Recognition of Sm-like protein LSM6A by an antibody Fv

The target was Sm-like protein LSM6A from seed plants: MSGVEEKVSGTTKTPADFLKSIRGRPVVVKLNSGVDYRGTLTCLDGYMNIAMEQTEEYVNGQLKNKYGDAFIRGNNVLYISTVNMTVADGA

The starting binder was an antibody Fv with heavy (HC) and light (LC) variable domains: VH: EVQLVESGGGLVKPGGSLRLSCAASGFTFSSKIMSWVRQTPEKRLEWVATINAGGGITYFPDSVQGRFTISRDNAKNSLYLQMNSLRAEDTAVYYCARVNPRLSLYAFDSWGQGTTVTVSS VL: DIVMTQTPLSLSVTPGQPASISCKSSQSLDDEILGALLNWYLQKPGQSPQLLIYLASKRFSGVPDRFSGSGSGTDFTLKISRVEAEDVGVYYCLQFRSESLTFGGGTKVEIK

A model of the two together, with the target as the first chain:
């Protein structure tokens, strides 16, 4: 295992520092609707506008759709977190 | 080589409808975010619509919200714009464009040649 | 909507001389994470637009290094250090700070 520095387990100084550190990582984006999108974060801005790739849509813990690239407006985003969880954490 | 070819433009009366198509090749269309951008006779560029790769999430400016629908058929590598309740200000050359989110949230890194829509009585 | 104002409307340049194009926004385009949320496009005569610069200052693949972008807040500049014949066309800035994307009105660059 070469070169893995996981900022998920460490503390960052600001929310912006955290968001910069997770670009390119697997993430879960929770929408205000309760829907989860899981995929690789490609880009985000400070208003939580989010672009992802290899995106999967989950509703009530069940995979409903698979997408490629997805763009999600920040006003629909409740939170973003890194996917360092086991299946039990995500269920 | 990435290619985007729009079609379906024409002359239509105010209040009418028109459906534009964009045929894509040279990339994995089904995995890419796509947009429509139009160019008015005054040469202004206006963003019209964006659709996620899966087709279930779409975005529009207020000027076309409720009148235009963007859709895609990933099996046919095709992007569509359904335009209803057309107005004179919708007269433009309509381009389809590919979004590259690895560059920025809205980097249009490939554009078609455009199809012309004229709304005139 | 964020209003984007480009100046000049047109610019006539002797080959080999520099050109400078201004884009001003009605609101700040600065973002704490990405920097400035502004792209530049060139539409050559008879062609569709093409991406030149993204995030105010980053050159897209294949764009010559004579093109450079700069600026922050509400004031942005695209410079061409030595204009060549192939650089003629209309240059557009695009902001994506807001949900309604808006372009500047364009600056036509010509060779005299």
């Amino acid at each position: 295992m070469s070169g893995v520095e996981e900022k998920v387990s460490g503390t960052t100084k600001t929310p912006a520092d955290f968001l910069k550190s997770i670009r390119g990582r697997p993430v879960v984006v929770k929408l205000n609707s309760g829907v989860d999108y899981r995929g690789t974060l490609t880009c985000l801005d400070g208003y939580m506008n989010i672009a992802m790739e290899q995106t999967e849509e989950y509703v009530n813990g069940q995979l409903k759709n698979k997408y490629g690239d997805a763009f999600i407006r920040g006003n629909n985003v409740l939170y973003i977190s890194t996917v360092n969880m086991t299946v039990a954490d995500g269920a | 080589e990435v290619q985007l070819v729009e079609s379906g433009g024409g002359l239509v009366k105010p209040g009418g409808s028109l459906r534009l198509s964009c045929a894509a090749s040279g990339f994995t269309f089904s995995s890419k975010i796509m947009s429509w951008v139009r160019q008015t006779p005054e040469k202004r560029l206006e963003w019209v619509a964006t659709i996620n790769a899966g087709g279930g999430i779409t975005y529009f400016p207020d000027s076309v919200q409720g009148r235009f629908t963007i859709s895609r058929d990933n099996a046919k590598n095709s992007l569509y714009l359904q335009m209803n309740s057309l107005r004179a200000e919708d007269t433009a050359v309509y381009y389809c464009a590919r979004v590259n989110p690895r560059l920025s949230l809205y980097a249009f890194d490939s554009w078609g040649q455009g199809t012309t829509v004229t709304v005139s009585s | 909507d964020i209003v984007m104002t480009q100046t000049p409307l047109s610019l006539s340049v002797t080959p080999g001389q520099p050109a400078s194009i201004s884009c001003k926004s009605s609101q700040s385009l600065d973002d704490e994470i990405l920097g400035a949320l502004l792209n530049w496009y060139l539409q050559k005569p008879g062609q569709s637009p093409q991406l030149l610069i993204y995030l105010a200052s980053k050159r897209f693949s294949g764009v010559p290094d004579r093109f450079s972008g700069s600026g922050s807040g509400t004031d942005f500049t695209l410079k061409i250090s030595r204009v060549e014949a192939e650089d003629v066309g209309v240059y557009y800035c695009l902001q994506f700070r807001s949900e309604s994307l808006t372009f500047g009105g364009g600056t036509k660059v010509e060779i005299k």

The site lay mainly on the target's strands and adjoining loops, around Thr42 to Glu53 and Asp69 to Arg73. Binder residues are marked HC or LC, unmarked residues belong to the target, and numbering is sequential along each chain. The first two HC binding loops made hydrogen bonds to the backbone of Asp69, Phe71 and Arg73, while the third lay across Cys43, Ala51 and Phe71. The LC covered Leu44 to Tyr47 and reached a helix at Ala16. All structures and changes in binding came from computation, not experiment. Each design was built on the best one so far, the baseline, and compared with it.

Following HC Pro101Ile, in the third HC loop, the target was predicted to be bound better than by the starting Fv. Proline had rested on Ala51 and Asp69. Isoleucine also reached Thr42 and Met52, and its backbone formed a hydrogen bond to Thr42. HC Arg102 left Thr42, while HC Lys32 gained a salt bridge to Asp69. Any of the new contacts could have contributed, and this design became the baseline.

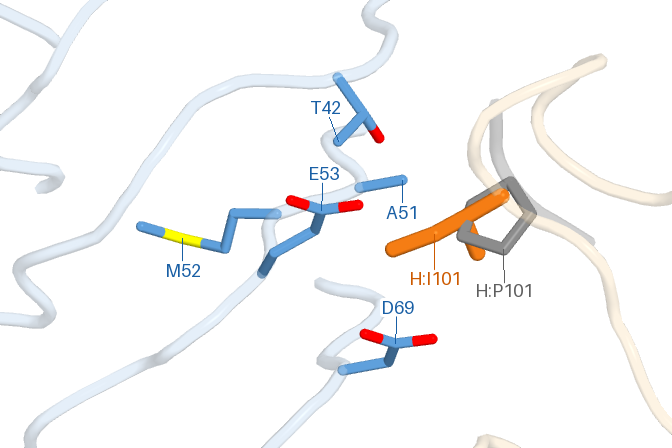
HC Pro101Ile, with the old side chain in gray, the new one in orange, and target Thr42, Ala51, Met52, Glu53 and Asp69 in blue. In every panel, a dashed line is a polar contact in that particular model; the discussion ignores those that don't recur across predictions.

With LC Ser100Pro, in the third LC loop, predicted binding deteriorated. Neither residue made a lasting contact with the target, but the neighboring LC Glu99 lost its backbone hydrogen bond to Arg73. Proline restricts the backbone and may have shifted the loop. Serine was retained.

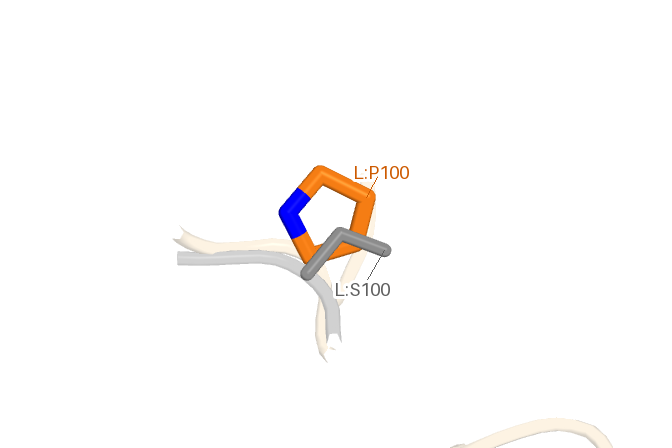
LC Ser100Pro, with no target residue near enough to be drawn.

For the binder carrying HC Ile101Tyr, the modelled association was disfavored relative to the baseline. Tyrosine made a hydrogen bond to Asp69 but gave up the Met52 contact and the backbone bond to Thr42. Asp69 also lost its links to HC Ser31 and HC Lys32, and the second HC loop picked up contacts with Tyr67. The large ring apparently rearranged its surroundings, and isoleucine stayed.

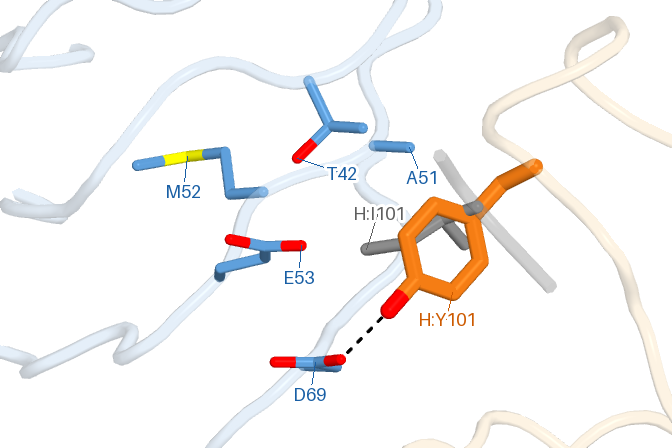
HC Ile101Tyr beside target Thr42, Ala51, Met52, Glu53 and Asp69.

For HC Tyr106Phe, in the third HC loop, the computed binding outlook was positive. Both rings lay against Phe71, so the contacts did not explain the gain. One possibility is that tyrosine's hydroxyl had been partly shielded from water without finding a partner. The substitution joined the baseline.

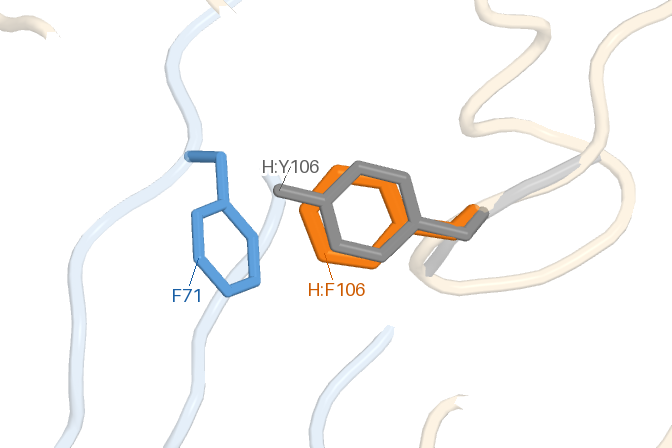
HC Tyr106Phe beside target Phe71.

When the binder carried HC Ala53Gly, HC Gly55Asn and LC Glu32Ile, its affinity was expected to rise. In the second HC loop, glycine kept the backbone hydrogen bond to Asp69 but lost alanine's packing against Gly68 and Asp69. Asparagine grazed Asn65 and Tyr67 from a previously unengaged position. In the first LC loop, isoleucine met Ala16 as glutamate had, without the backbone bond to Lys20. A nonpolar side chain may have suited Ala16, but no substitution could be credited alone. All three were carried forward.

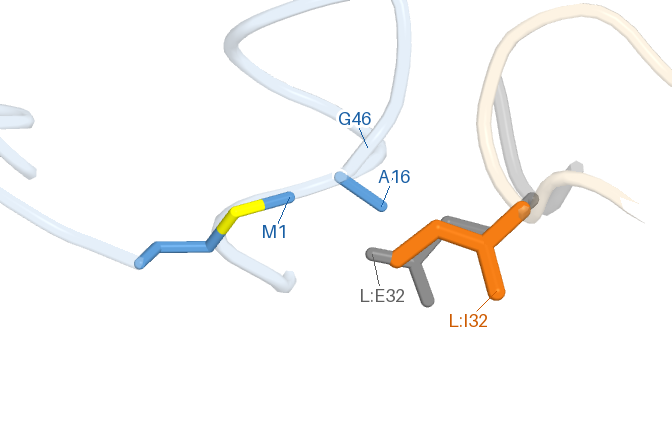
LC Glu32Ile with target Met1, Ala16 and Gly46.

The design combining HC Ser31Gly, HC Asn52Asp and HC Leu105Arg showed a large predicted loss of affinity. Glycine preserved the backbone bond to Asp69, but aspartate, lacking asparagine's amide donor, lost the hydrogen bond to the Phe71 backbone. In the third HC loop, leucine had fitted among Cys43, Asp45, Asn49, Ile50, Ala51 and Phe71. Arginine left Cys43, Ile50 and Ala51 and formed a salt bridge to Asp45, while the bridges from LC Arg97 to Asp45 and HC Lys32 to Asp69 disappeared. The new ion pair seemed poor compensation, and the baseline stood.

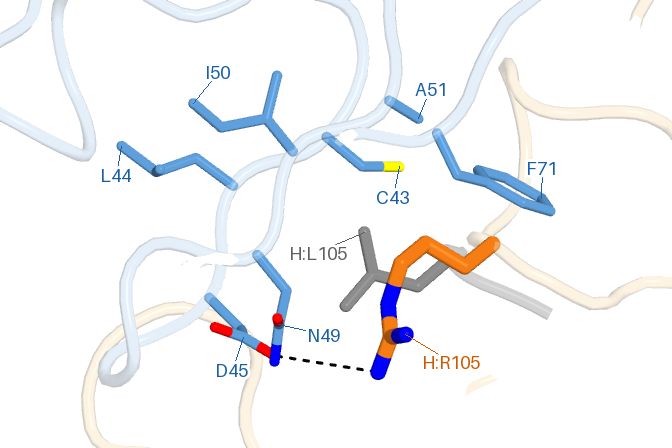
HC Leu105Arg among target Cys43, Asp45, Asn49, Ile50, Ala51 and Phe71.

After HC Asn55His, HC Ile101Leu and HC Leu105Phe, the target was predicted to be bound far worse than by the baseline. Histidine remained at the fringe of the site. HC Leu101 touched Ala51 and Asp69 but lost Thr42 and Met52, suggesting that the position of the side-chain branch mattered. Phenylalanine kept all the partners of HC Leu105 and added Leu44, although its ring may have crowded them. None of the three was kept.

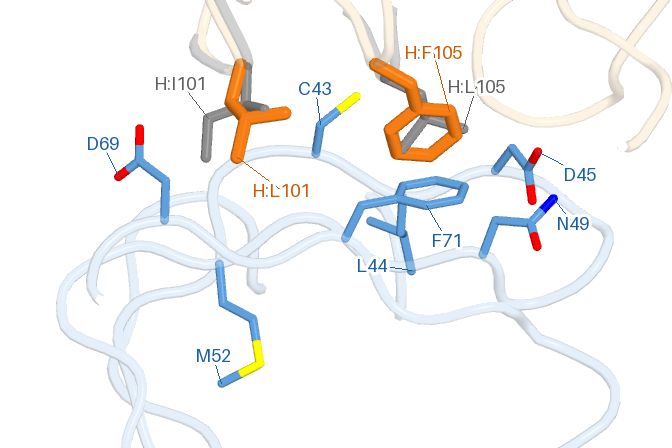
HC Leu105Phe and HC Ile101Leu with target Cys43, Leu44, Asp45, Met52, Asp69 and Phe71.

With HC Gly53Glu, HC Ile101His and HC Phe106Tyr, modelled binding deteriorated sharply. Glutamate bonded to the Gly68 backbone, and glycine's bond to Asp69 was lost. Histidine made hydrogen bonds to Thr42 and Asp69 but gave up Met52 and the backbone bond to Thr42, and the HC Lys32 salt bridge broke. Tyrosine, still against Phe71, reversed an earlier gain. The individual costs could not be separated, and the design was set aside.

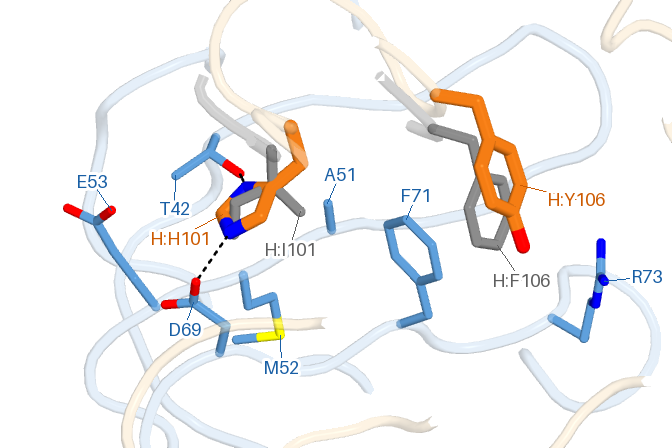
HC Ile101His and HC Phe106Tyr with target Thr42, Ala51, Met52, Asp69 and Phe71.

For the binder carrying HC Tyr59Arg, in the second HC loop, association was computed to be less favorable. Arginine still lay against Phe71 but lost tyrosine's hydrogen bond to that residue's backbone and its contact with Arg73. A positive charge near Arg73 may have added a penalty. Tyrosine was retained.

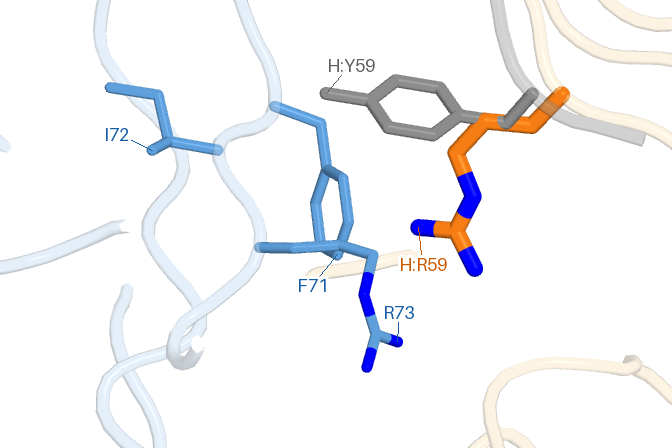
HC Tyr59Arg beside target Phe71, Ile72 and Arg73.

For HC Gly54Leu, HC Leu105Ala and LC Leu34Tyr together, the predicted outlook was strongly negative. The complex could not be modelled reliably, so the new contacts were unknown. In the baseline, HC Gly54 had brushed Lys66 and Tyr67, and both leucines had covered Cys43 and Asp45. Alanine could have left a gap, or either larger residue could have obstructed the fit. The baseline was unchanged.

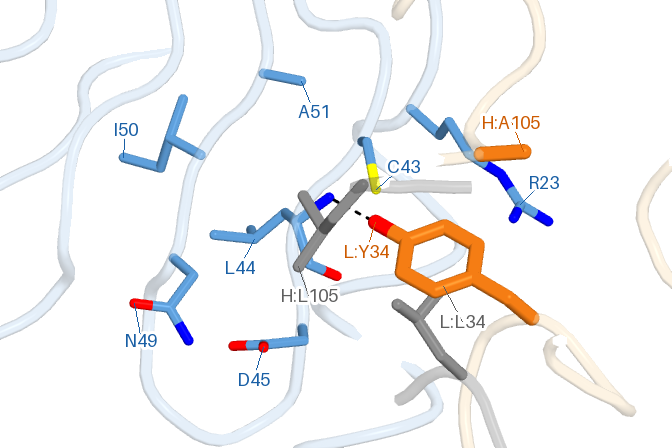
LC Leu34Tyr and HC Leu105Ala with target Cys43, Leu44, Asp45, Asn49, Ile50 and Ala51.

When the binder carried HC Phe106Leu, its affinity was expected to fall. Leucine still met Phe71, and HC Leu105 even gained Leu44, so no lost contact accounted for the decline. A flat aromatic ring plausibly matched Phe71 better than a branched chain did. Phenylalanine stayed.

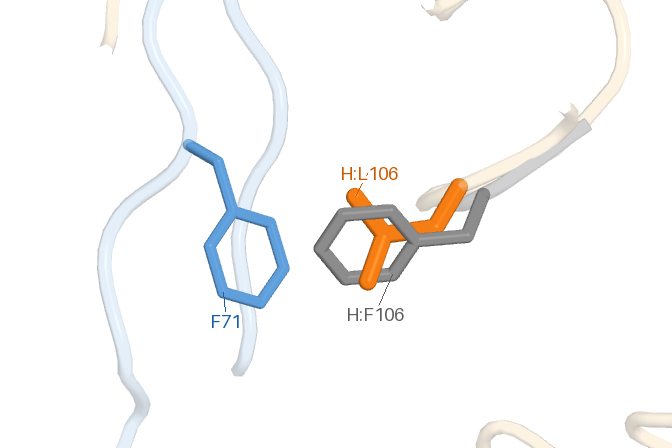
HC Phe106Leu beside target Phe71.

The design with LC Leu34Ile, LC Arg97Met and LC Glu99Phe gave a predicted loss of affinity. Isoleucine kept Cys43 but withdrew from Leu44 and Asp45. In the third LC loop, methionine made no persistent contact, whereas arginine had paired with Asp45 and both touched and hydrogen-bonded to Tyr47. Phenylalanine kept the backbone bond to Arg73 but packed against Phe71 instead. The weaker coverage of Asp45 was a plausible cause, and the design was dropped.

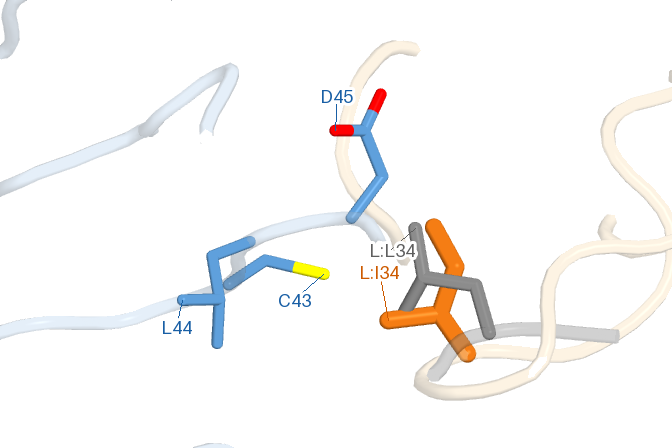
LC Leu34Ile beside target Cys43, Leu44 and Asp45.

Following HC Ser31Leu, HC Asn55Val and HC Leu105Trp, the target was predicted to be bound much more weakly. HC Leu31 preserved the backbone bond to Asp69, and valine settled more firmly against Asn65 and Tyr67. Tryptophan exchanged the Ile50 contact for Leu44. These modest changes did not explain so large a loss, although the indole may have been too bulky. The baseline stood.

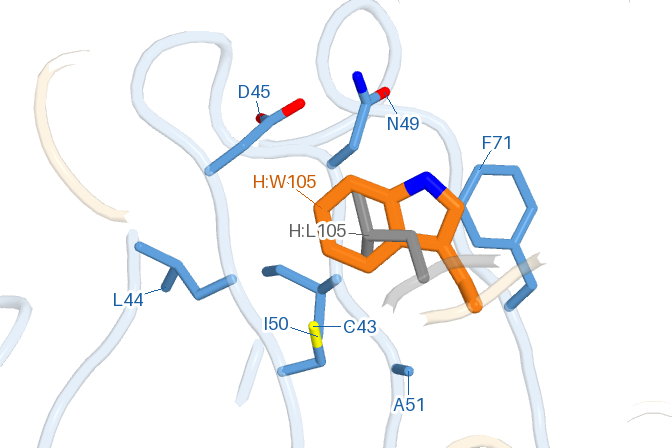
HC Leu105Trp among target Cys43, Leu44, Asp45, Asn49, Ile50, Ala51 and Phe71.

With HC Ile101Pro, a return to the starting residue, predicted binding held about steady. Proline packed only against Asp69, yet it kept the backbone hydrogen bond to Thr42 that it had lacked in the starting Fv. Tyrosine, leucine and histidine had all lost that bond, which suggested that backbone placement mattered more here than the extent of packing. Isoleucine remained in the baseline.

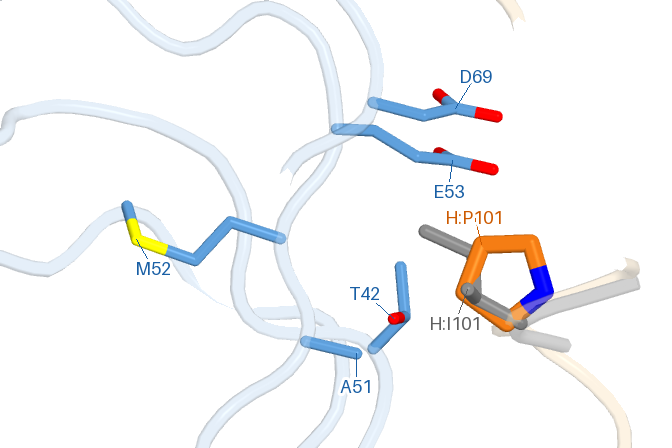
HC Ile101Pro beside target Thr42, Ala51, Met52, Glu53 and Asp69.

For the binder carrying HC Ser104Ile, in the third HC loop, the computed association was strongly disfavored. Serine had only skimmed Cys43, and isoleucine made similarly slight contact with Cys43 and Arg23. HC Leu103 gained a backbone bond to Arg23, while HC Ile101 lost its packing against Thr42. The branched residue may have distorted the loop, but the contacts left the size of the loss unexplained. Serine was kept.

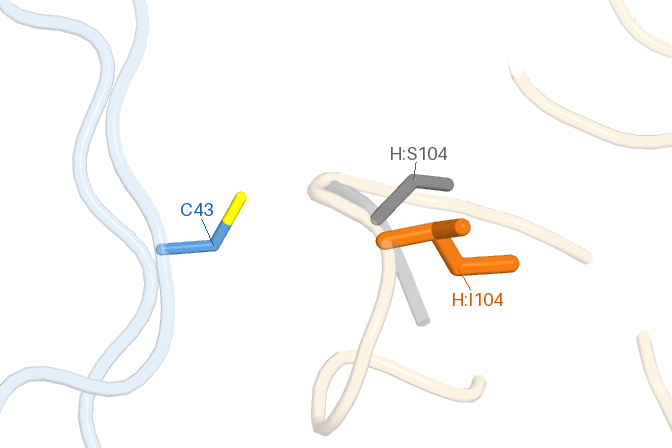
HC Ser104Ile beside target Cys43.

The best design carried HC Ala53Gly, HC Gly55Asn, HC Pro101Ile, HC Tyr106Phe and LC Glu32Ile. Its interface was modelled with confidence, and it was predicted to bind far better than the starting Fv.

Its sequence was: VH: EVQLVESGGGLVKPGGSLRLSCAASGFTFSSKIMSWVRQTPEKRLEWVATINGGNGITYFPDSVQGRFTISRDNAKNSLYLQMNSLRAEDTAVYYCARVNIRLSLFAFDSWGQGTTVTVSS VL: DIVMTQTPLSLSVTPGQPASISCKSSQSLDDIILGALLNWYLQKPGQSPQLLIYLASKRFSGVPDRFSGSGSGTDFTLKISRVEAEDVGVYYCLQFRSESLTFGGGTKVEIK

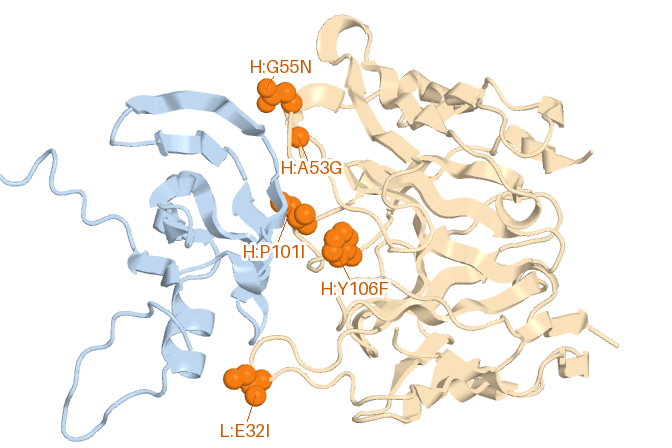
The whole final complex, with the target in pale blue, the binder in pale orange, and side chains that differ from the start as orange spheres.

The predictions favored a closely fitted, nonpolar center in the third HC loop. This meant HC Leu105 on the patch around Cys43, Ile50 and Ala51, HC Phe106 against Phe71, and a residue at HC position 101 that preserved the backbone bond to Thr42, either isoleucine or, in the later setting, proline. Around this center they favored keeping the polar anchors: HC Lys32 paired with Asp69, LC Arg97 with Asp45 and HC Arg102 with Glu53. The backbones of HC Ser31 and HC Gly53 bonded to Asp69, and HC Asn52 and HC Tyr59 to the Phe71 backbone. LC Ile32, LC Ile33 and LC Leu34 supplied a nonpolar flank from Ala16 to Leu44.

Among single substitutions, the predictions disfavored HC Tyr101, HC Arg59, HC Ile104, LC Pro100, and tyrosine or leucine at HC position 106. Every design that replaced HC Leu105 with a smaller, aromatic or charged residue was predicted to bind far worse, though each carried other substitutions too. Even the serines at HC position 104 and LC position 100, which made little or no contact, seemed worth preserving, perhaps because they let their loops present the neighboring residues to the target.